Engineer: The target is a Roadblock/LAMTOR2 domain-containing protein from Candidatus Thorarchaeota: MDATIDNEWRMLYANNPKIQAFAVLKDGEVIWVTENFHGLVDSASDLAEATTSMREKIEINSVAYKRVASSPETLIATADNNQGHLLMALVEGSIWVVAWATHDSIPELTVLDLSKTAVQLIHRL

The starting nanobody, numbered sequentially along its chain, is: QVQLQESGGGLVQAGGSLRLSCAASGSTDLRILAGWYRQAPGKQRELVAAILSGGTTKYANSVKGRFTISRDNAANTVYLQMNSLKPEDTAVYYCNVLLLTPSNRVEKYWGQGTQVTVSS

The predicted pose of the binder on its target:
């Protein structure tokens, strides 16, 4: 439910305000997105592909993010020129949460905050 | 309730032109992506053209240079100008729109379809 996602986003932002945008991806489609991140819909299929392949680059809003780390349940990609970090964490099945964080965040720690949010959404989407 | 209404289809001779329109009603939500798909008998629905959220357009290779997608935000309408039509363009054409609701939900809507038939 969208109220559930909004509540988890607000808690995530309250805990880590360097995370400034949030979305939910399901079956290769963006089903929920903060207004400042709506351009993610253009890249939904590429994001879904990145969860199952080792593609090196993801482009969002004409910004290229290079994969720097991933696991079966997480993905970290970073843009040059201090343009931030793209973070993904698995909820379950085909459902992922996606976030953008400022360049001065520590992405390895930030993705853990995102993963905690992902766990809160299990069976609720 | 958002509704999409396609219009502008019909029968046309090869080499002719048609302009499809897709008007949205029932919502003032942000339209973040719009596109046209088509489905010929016995084939899967395929993307024809899209206007992405950043304003960039994309086209299927089979229609590039002949078709032009555009939108009129004031009229809440998306258009597909189809020039130099070929018999292989014969299909039902569907409008597709993604809306962003005030509650941040992305909603996908499809029109009912409009038939385009290109005679040789």
């Amino acid at each position: 439910m969208d109220a559930t996602i909004d509540n988890e986003w607000r808690m995530l932002y309250a805990n880590n305000p360097k995370i400034q945008a949030f979305a939910v991806l399901k079956d290769g489609e963006v089903i929920w997105v903060t207004e400042n991140f709506h351009g993610l819909v253009d890249s939904a299929s590429d994001l879904a592909e990145a969860t199952t392949s080792m593609r090196e680059k993801i482009e969002i809003n004409s910004v290229a993010y290079k994969r720097v780390a991933s696991s079966p349940e997480t993905l970290i990609a970073t843009a040059d020129n201090n343009q931030g970090h793209l973070l993904m964490a698995l909820v379950e099945g085909s459902i992922w949460v996606v976030a953008w964080a400022t360049h001065d965040s520590i992405p390895e720690l930030t993705v853990l905050d995102l993963s905690k949010t992902a766990v809160q959404l299990i069976h609720r989407l | 309730q958002v509704q999409l209404q396609e219009s502008g289809g019909g029968l046309v001779q090869a080499g002719g032109s048609l302009r499809l329109s897709c008007a949205a009603s029932g919502s003032t939500d942000l339209r973040i992506l719009a596109g046209w798909y088509r489905q010929a008998p016995g084939k899967q629905r395929e993307l024809v053209a899209a206007i992405l959220s950043g304003g960039t357009t994309k086209y299927a290779n089979s229609v590039k240079g002949r078709f032009t997608i555009s939108r009129d935000n004031a009229a809440n309408t998306v258009y597909l100008q189809m020039n130099s039509l070929k018999p292989e363009d014969t299909a039902v054409y569907y409008c597709n729109v993604l809306l962003l609701t005030p509650s941040n939900r992305v909603e996908k809507y499809w029109g009912q379809g409009t038939q385009v038939t290109v005679s040789s």

Analyst: Every structure and every effect on binding here is a computed prediction, not a measurement.

Engineer: What does L52T/S53D/N104G do to the binder? In CDR2, L52 rests against target D42 and S53 hydrogen-bonds to it. In CDR3, N104 lies along target W32 and V33, hydrogen-bonding to the V33 backbone.

Analyst: The design is predicted to be very harmful, with no reliable docking pose. Glycine may loosen the backbone pairing, and aspartate may repel target D42, but the effects can't be separated.

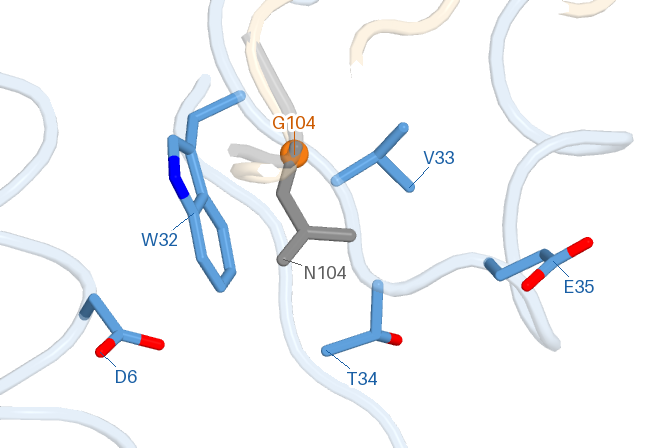
N104G beside target W32, V33 and E35, with the old side chain gray, the new one orange and target residues blue. Dashes in these pictures mark polar contacts in a single prediction; the description keeps to bonds found in a majority of the models.

Engineer: How about S53T/R105K/V106I? Binder S53 bonds to target D42, and R105 forms a salt bridge with target D2. V106 contacts target V30 and I31, pairing backbones with I31.

Analyst: Conservative as they look, these swaps are predicted to be strongly harmful together, and the binder finds no dependable placement. Lysine's shorter reach or isoleucine's extra bulk could spoil a close fit.

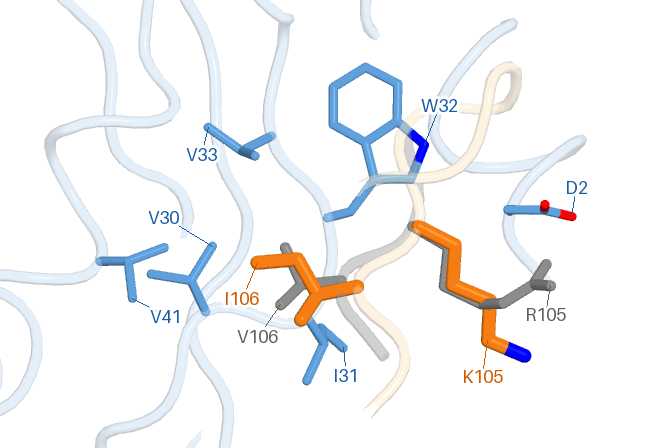
V106I and R105K with target D2, V30, I31 and V41.

Engineer: And L52R/G54Y/S103V? Binder L52 touches target D42, G54 only grazes it, and S103 hydrogen-bonds to target D2 and the W32 backbone.

Analyst: This one is predicted to be harmless but no better, so the start remains the current lead. R52 gains a salt bridge to target D42, while Y54 brushes target H38. V103 leans on D2 and keeps the W32 bond, but loses serine's bond to D2. Binder S53 also stops bonding to D42, so gains and losses may cancel.

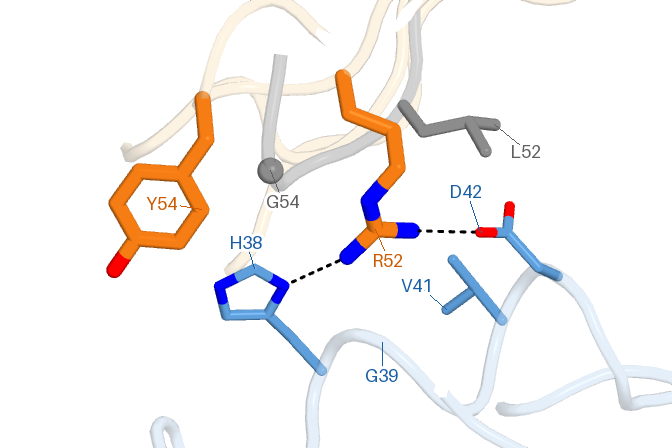
L52R and G54Y near target H38 and D42, with the old binder laid onto the new pose.

Engineer: What about S53T/L100N/N104S? Binder S53 bonds to target D42, L100 lies against target E35, and N104 pairs with target V33.

Analyst: The prediction is that it's severely harmful, leaving no trustworthy pose. Asparagine gives up leucine's nonpolar surface, and serine covers less than asparagine, so CDR3 may lose support at both positions.

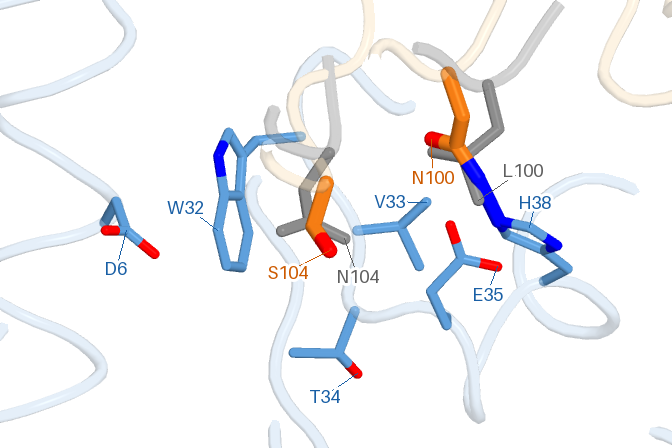
N104S and L100N near target W32, V33, E35 and H38.

Engineer: Take S53D/L98V/V106L. Besides the bonds from binder S53 to target D42, this involves L98, against target V41, and V106, against target V30 and I31.

Analyst: A large harmful effect is predicted, and the docking is uncertain. Both CDR3 swaps stay hydrophobic, but leucine suits an extended strand less well than valine, which might weaken the pairing with target I31.

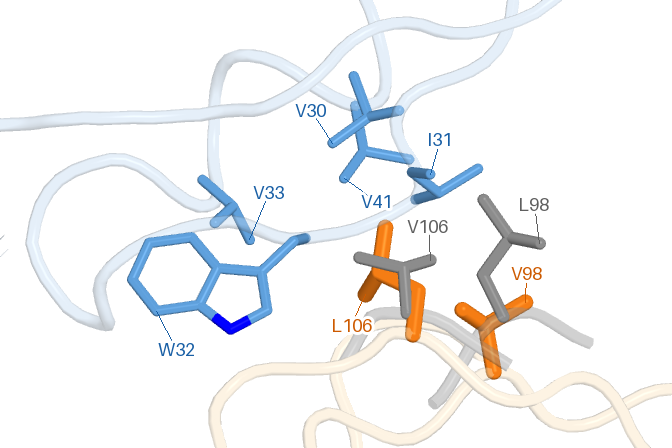
V106L and L98V with target V30, I31 and V41.

Engineer: What happens with I32F/N104L/R105M? Binder I32, in CDR1, nestles against H38 and V41 on a target helix. N104 bonds to target V33, and R105 to target D2.

Analyst: The combination is predicted to be very harmful, with no settled pose. Methionine can't make the salt bridge, leucine has no side-chain hydrogen bonds to offer, and phenylalanine may crowd the helix. Any of these could contribute.

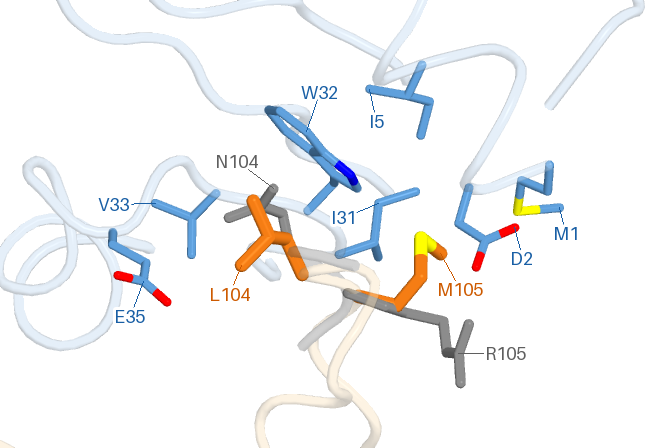
N104L and R105M near target D2, W32 and V33.

Engineer: Consider L98I/S103I/N104L. Binder L98 touches target V41, S103 bonds to target D2 and W32, and N104 to target V33.

Analyst: Those swaps are predicted to be highly harmful, and no convincing complex forms. Valine at 103 was tolerated in an earlier design, which makes N104L the likelier suspect, though isoleucine's extra size could matter too.

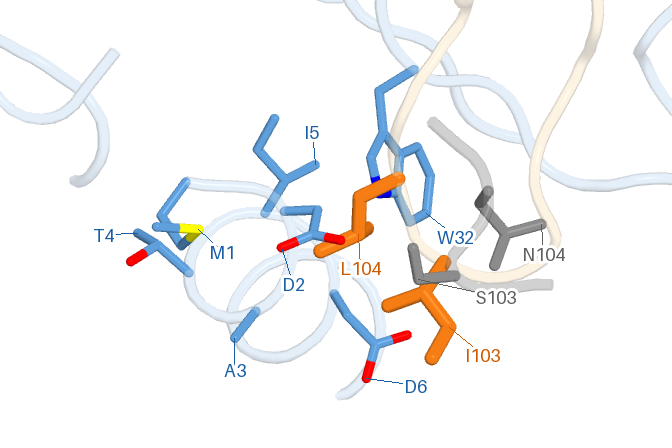
N104L and S103I near target D2 and W32, with the variant laid onto the earlier design's pose.

Engineer: How does R31I/S53D/N104G fare? Binder R31, in CDR1, has no lasting target contact. S53 bonds to target D42, and N104 sits along target W32 and V33.

Analyst: It's predicted to be markedly harmful, again without a reliable pose. It shares S53D/N104G with the first design, which casts suspicion on that pair without distinguishing between them.

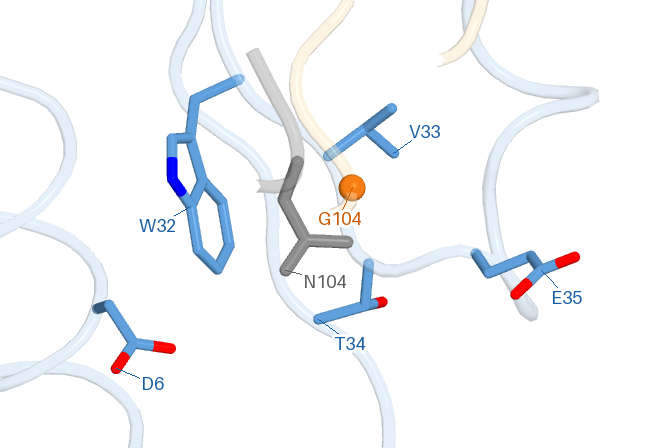
N104G near target W32, V33 and E35, with the variant laid onto the earlier design's pose.

Engineer: What about R31I/L33R/L52T? Binder R31 has no lasting contact, L33 in CDR1 just skims target V41 and D42, and L52 rests against D42.

Analyst: This design is predicted to be helpful and becomes the current lead, carrying all three swaps forward. R33 forms a salt bridge with target D42, T52 still touches D42, and I31 stays clear of the target. Binder S53 trades its D42 bonds for one to target H38, and S103 adds contact with target D2. Giving an exposed acid a positive partner plausibly explains the gain, though L33R isn't tested alone.

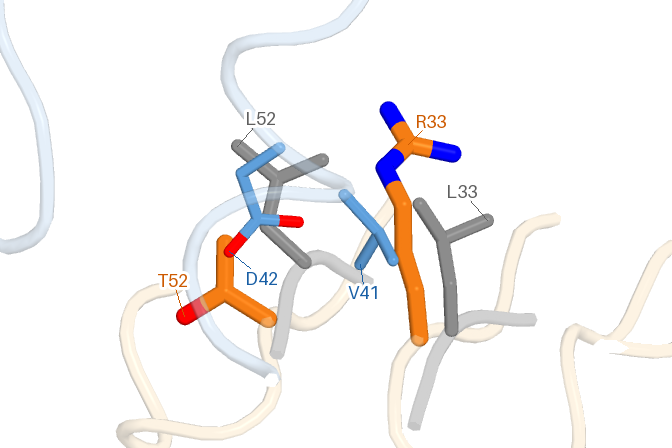
L33R and L52T beside target V41 and D42.

Engineer: On that lead, what does L98E/L100F/K108F do? Binder L98 contacts target V41, L100 contacts target E35, and K108 makes a salt bridge with target E29.

Analyst: It's predicted to be very harmful, and the binder's position becomes unclear. Phenylalanine at 108 removes a charge pair, while glutamate at 98 brings a negative charge toward a hydrophobic spot on an acidic face. Either could be costly, as could the bulk at 100.

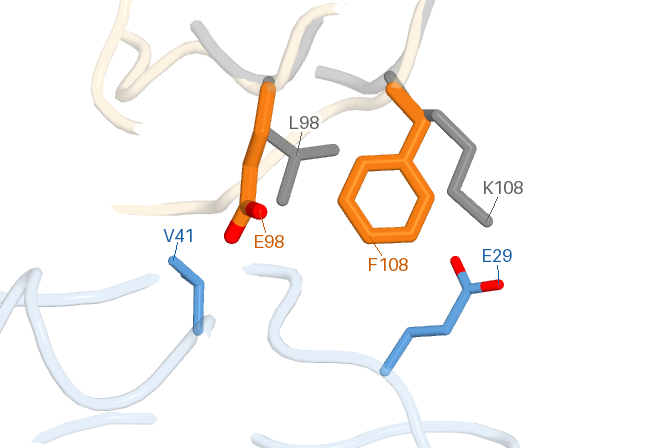
L98E and K108F near target E29 and V41, with the variant laid onto the earlier design's pose.

Engineer: And L30S/S53D/L98I? Binder L30, in CDR1, only brushes target H38. S53 now hydrogen-bonds to H38, and L98 touches target V41.

Analyst: Together they're predicted to be helpful, and all three enter the current lead. D53 keeps the bond to target H38 and sits more snugly against it. S30 and I98 make no lasting contacts, and binder T52 leaves target D42, but R33 now lies against both V41 and D42.

S53D and L98I both appeared in poorer designs, so context matters. Aspartate may suit 53 once that position faces histidine and R33 balances the charge on D42. Those earlier designs also altered binder N104 or V106.

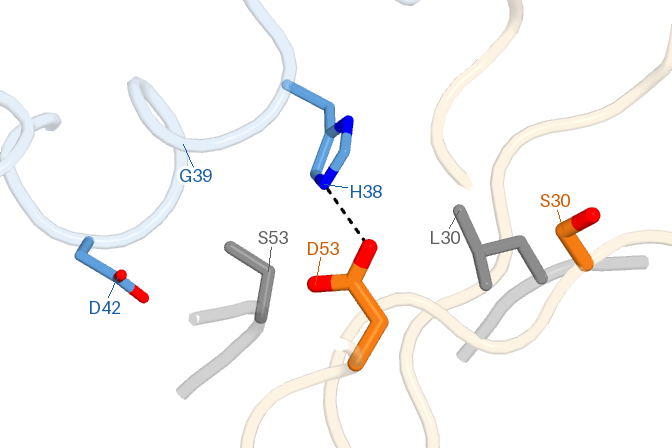
S53D and L30S near target H38 and D42.

Engineer: What comes of R33F/L100N/V106A? Binder R33 holds target V41 and D42, and L100 touches target V33 and E35. V106 now contacts the target strand from V30 to V33, plus V41.

Analyst: The swaps are predicted to be severely harmful, with no credible pose. Phenylalanine removes the salt bridge, asparagine makes a nonpolar contact polar, and alanine probably leaves a gap where valine sat.

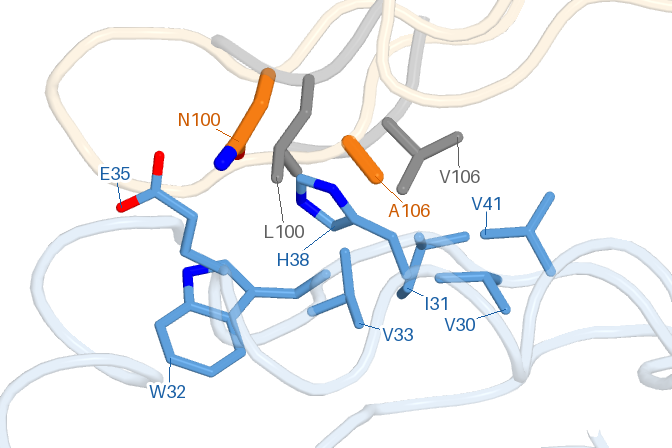
V106A and L100N with target V30 to V33, E35 and V41.

Engineer: How about S30P/T57K/N104G? Neither binder S30 nor T57, in CDR2, has a lasting contact. N104 lies against target W32 and V33 and bonds to the V33 backbone.

Analyst: This is predicted to be strongly harmful, although a pose survives. G104 keeps the backbone pairing with target V33 but loses asparagine's packing and side-chain bond. Binder R33 and D53 also fit less closely against target D42 and H38, respectively. P30 and K57 make no lasting contacts, so the N104 side chain seems important, though proline could also reshape CDR1.

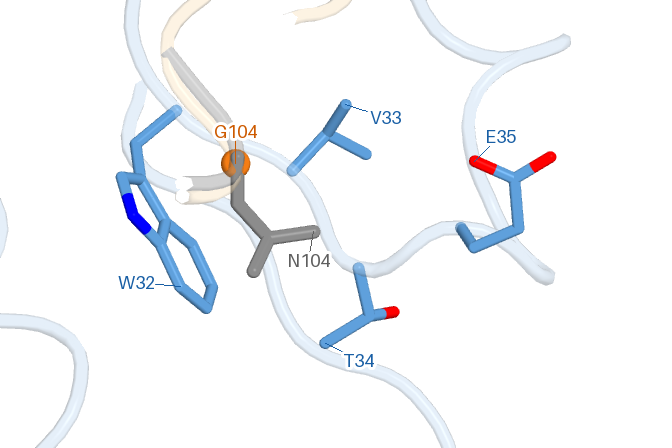
N104G beside target W32, V33, T34 and E35.

Engineer: Take L100F/S103I/N104F. Binder L100 touches target V33 and E35, S103 bonds to target D2 and W32, and N104 to target V33.

Analyst: The predicted effect is very harmful, and the docking is unresolved. The larger side chains may crowd the strand, and neither I103 nor F104 can supply the side-chain hydrogen bonds being removed.

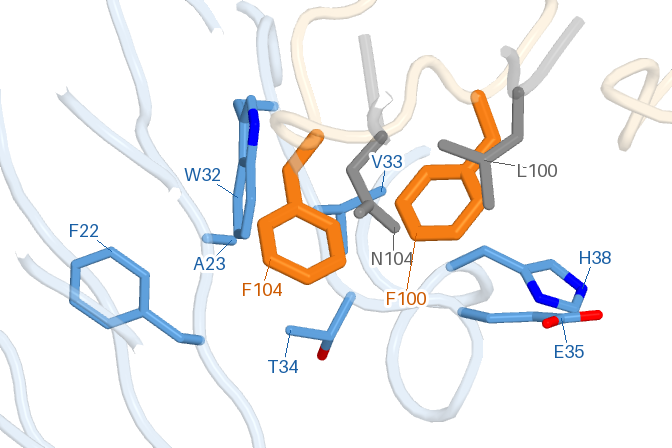
N104F and L100F near target W32, V33 and E35, with the variant laid onto the earlier design's pose.

Engineer: What if R33L/T52L/D53S restores those starting residues? Binder R33 bridges to target D42 and touches V41, T52 has no lasting contact, and D53 bonds to target H38.

Analyst: Reverting them is predicted to be highly harmful. L52 and S53 regain their contacts with target D42, and binder I98 touches target V41, but L33 only skims that helix. The restored contacts apparently can't replace the R33 salt bridge and the D53 contact with H38. That supports the three lead residues as a group.

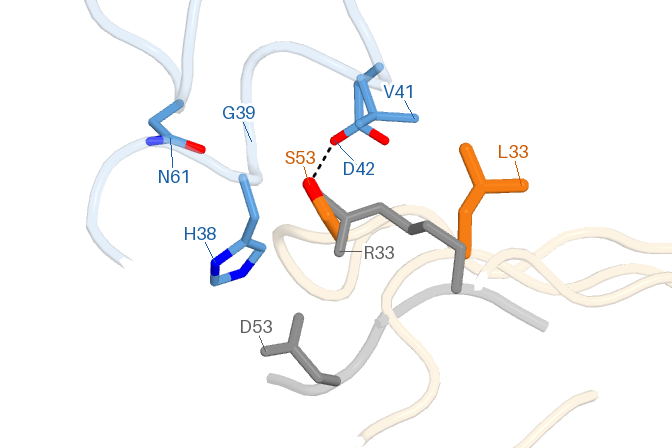
R33L and D53S near target H38, V41 and D42.

Engineer: And D53E/V106A/K108R? Binder D53 bonds to target H38, V106 sits between the target strand and V41, and K108 pairs with target E29.

Analyst: That design is predicted to be very harmful, with no dependable pose. The charges are preserved, so the smaller side chain at 106 is a reasonable suspect, though the altered reach at 53 and 108 could contribute.

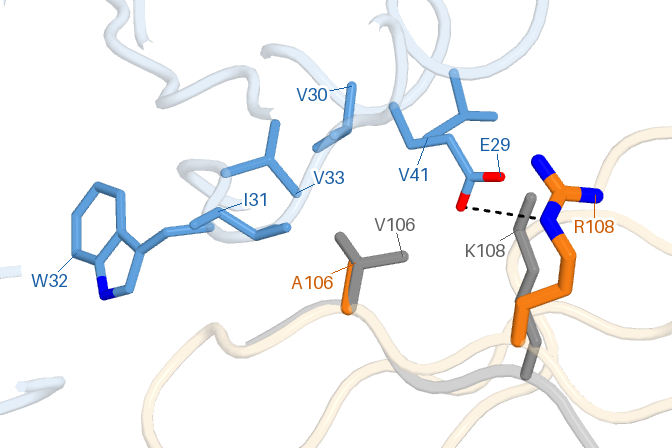
V106A and K108R near target E29, V30, I31 and V41.

Engineer: Which design is best overall?

Analyst: The one carrying L30S/R31I/L33R/L52T/S53D/L98I. It's predicted to be far better than the start, with moderate confidence in its interface: QVQLQESGGGLVQAGGSLRLSCAASGSTDSIIRAGWYRQAPGKQRELVAAITDGGTTKYANSVKGRFTISRDNAANTVYLQMNSLKPEDTAVYYCNVILLTPSNRVEKYWGQGTQVTVSS

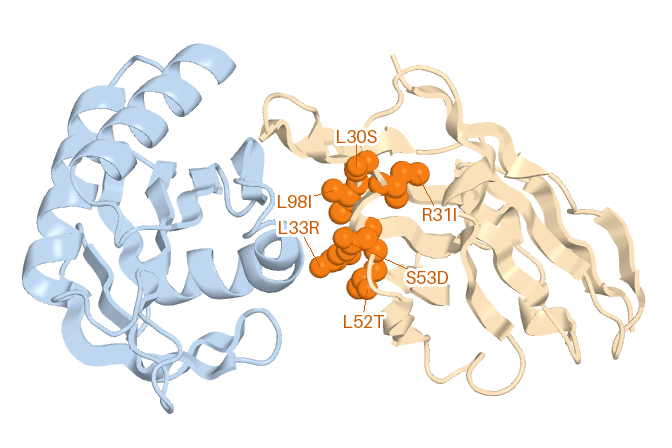
The final complex, with the target pale blue, the binder pale orange and side chains that differ from the start as orange spheres.

Engineer: So what does this target want from a binder?

Analyst: The predictions favor a CDR3 that pairs backbones with the target strand at I31 and V33. That means keeping binder N104 for its side-chain hydrogen bond, compact hydrophobic V106 against the strand and target V41, and L100 against target V33 and E35. Binder S103 bonds to target D2 and W32, though valine there can be tolerated.

They also favor positive side chains facing the target's acids: binder R33 at D42, R105 at D2 and K108 at E29. On the target helix, hydrophobic binder I32 covers H38 and V41, and D53 suits H38 when R33 is present.

They argue against removing those salt bridges or changing the size or polarity of binder positions 100, 104 and 106. Every design that altered one of those three positions is predicted to be much worse, although the swaps always came in groups, so each position's share remains an inference.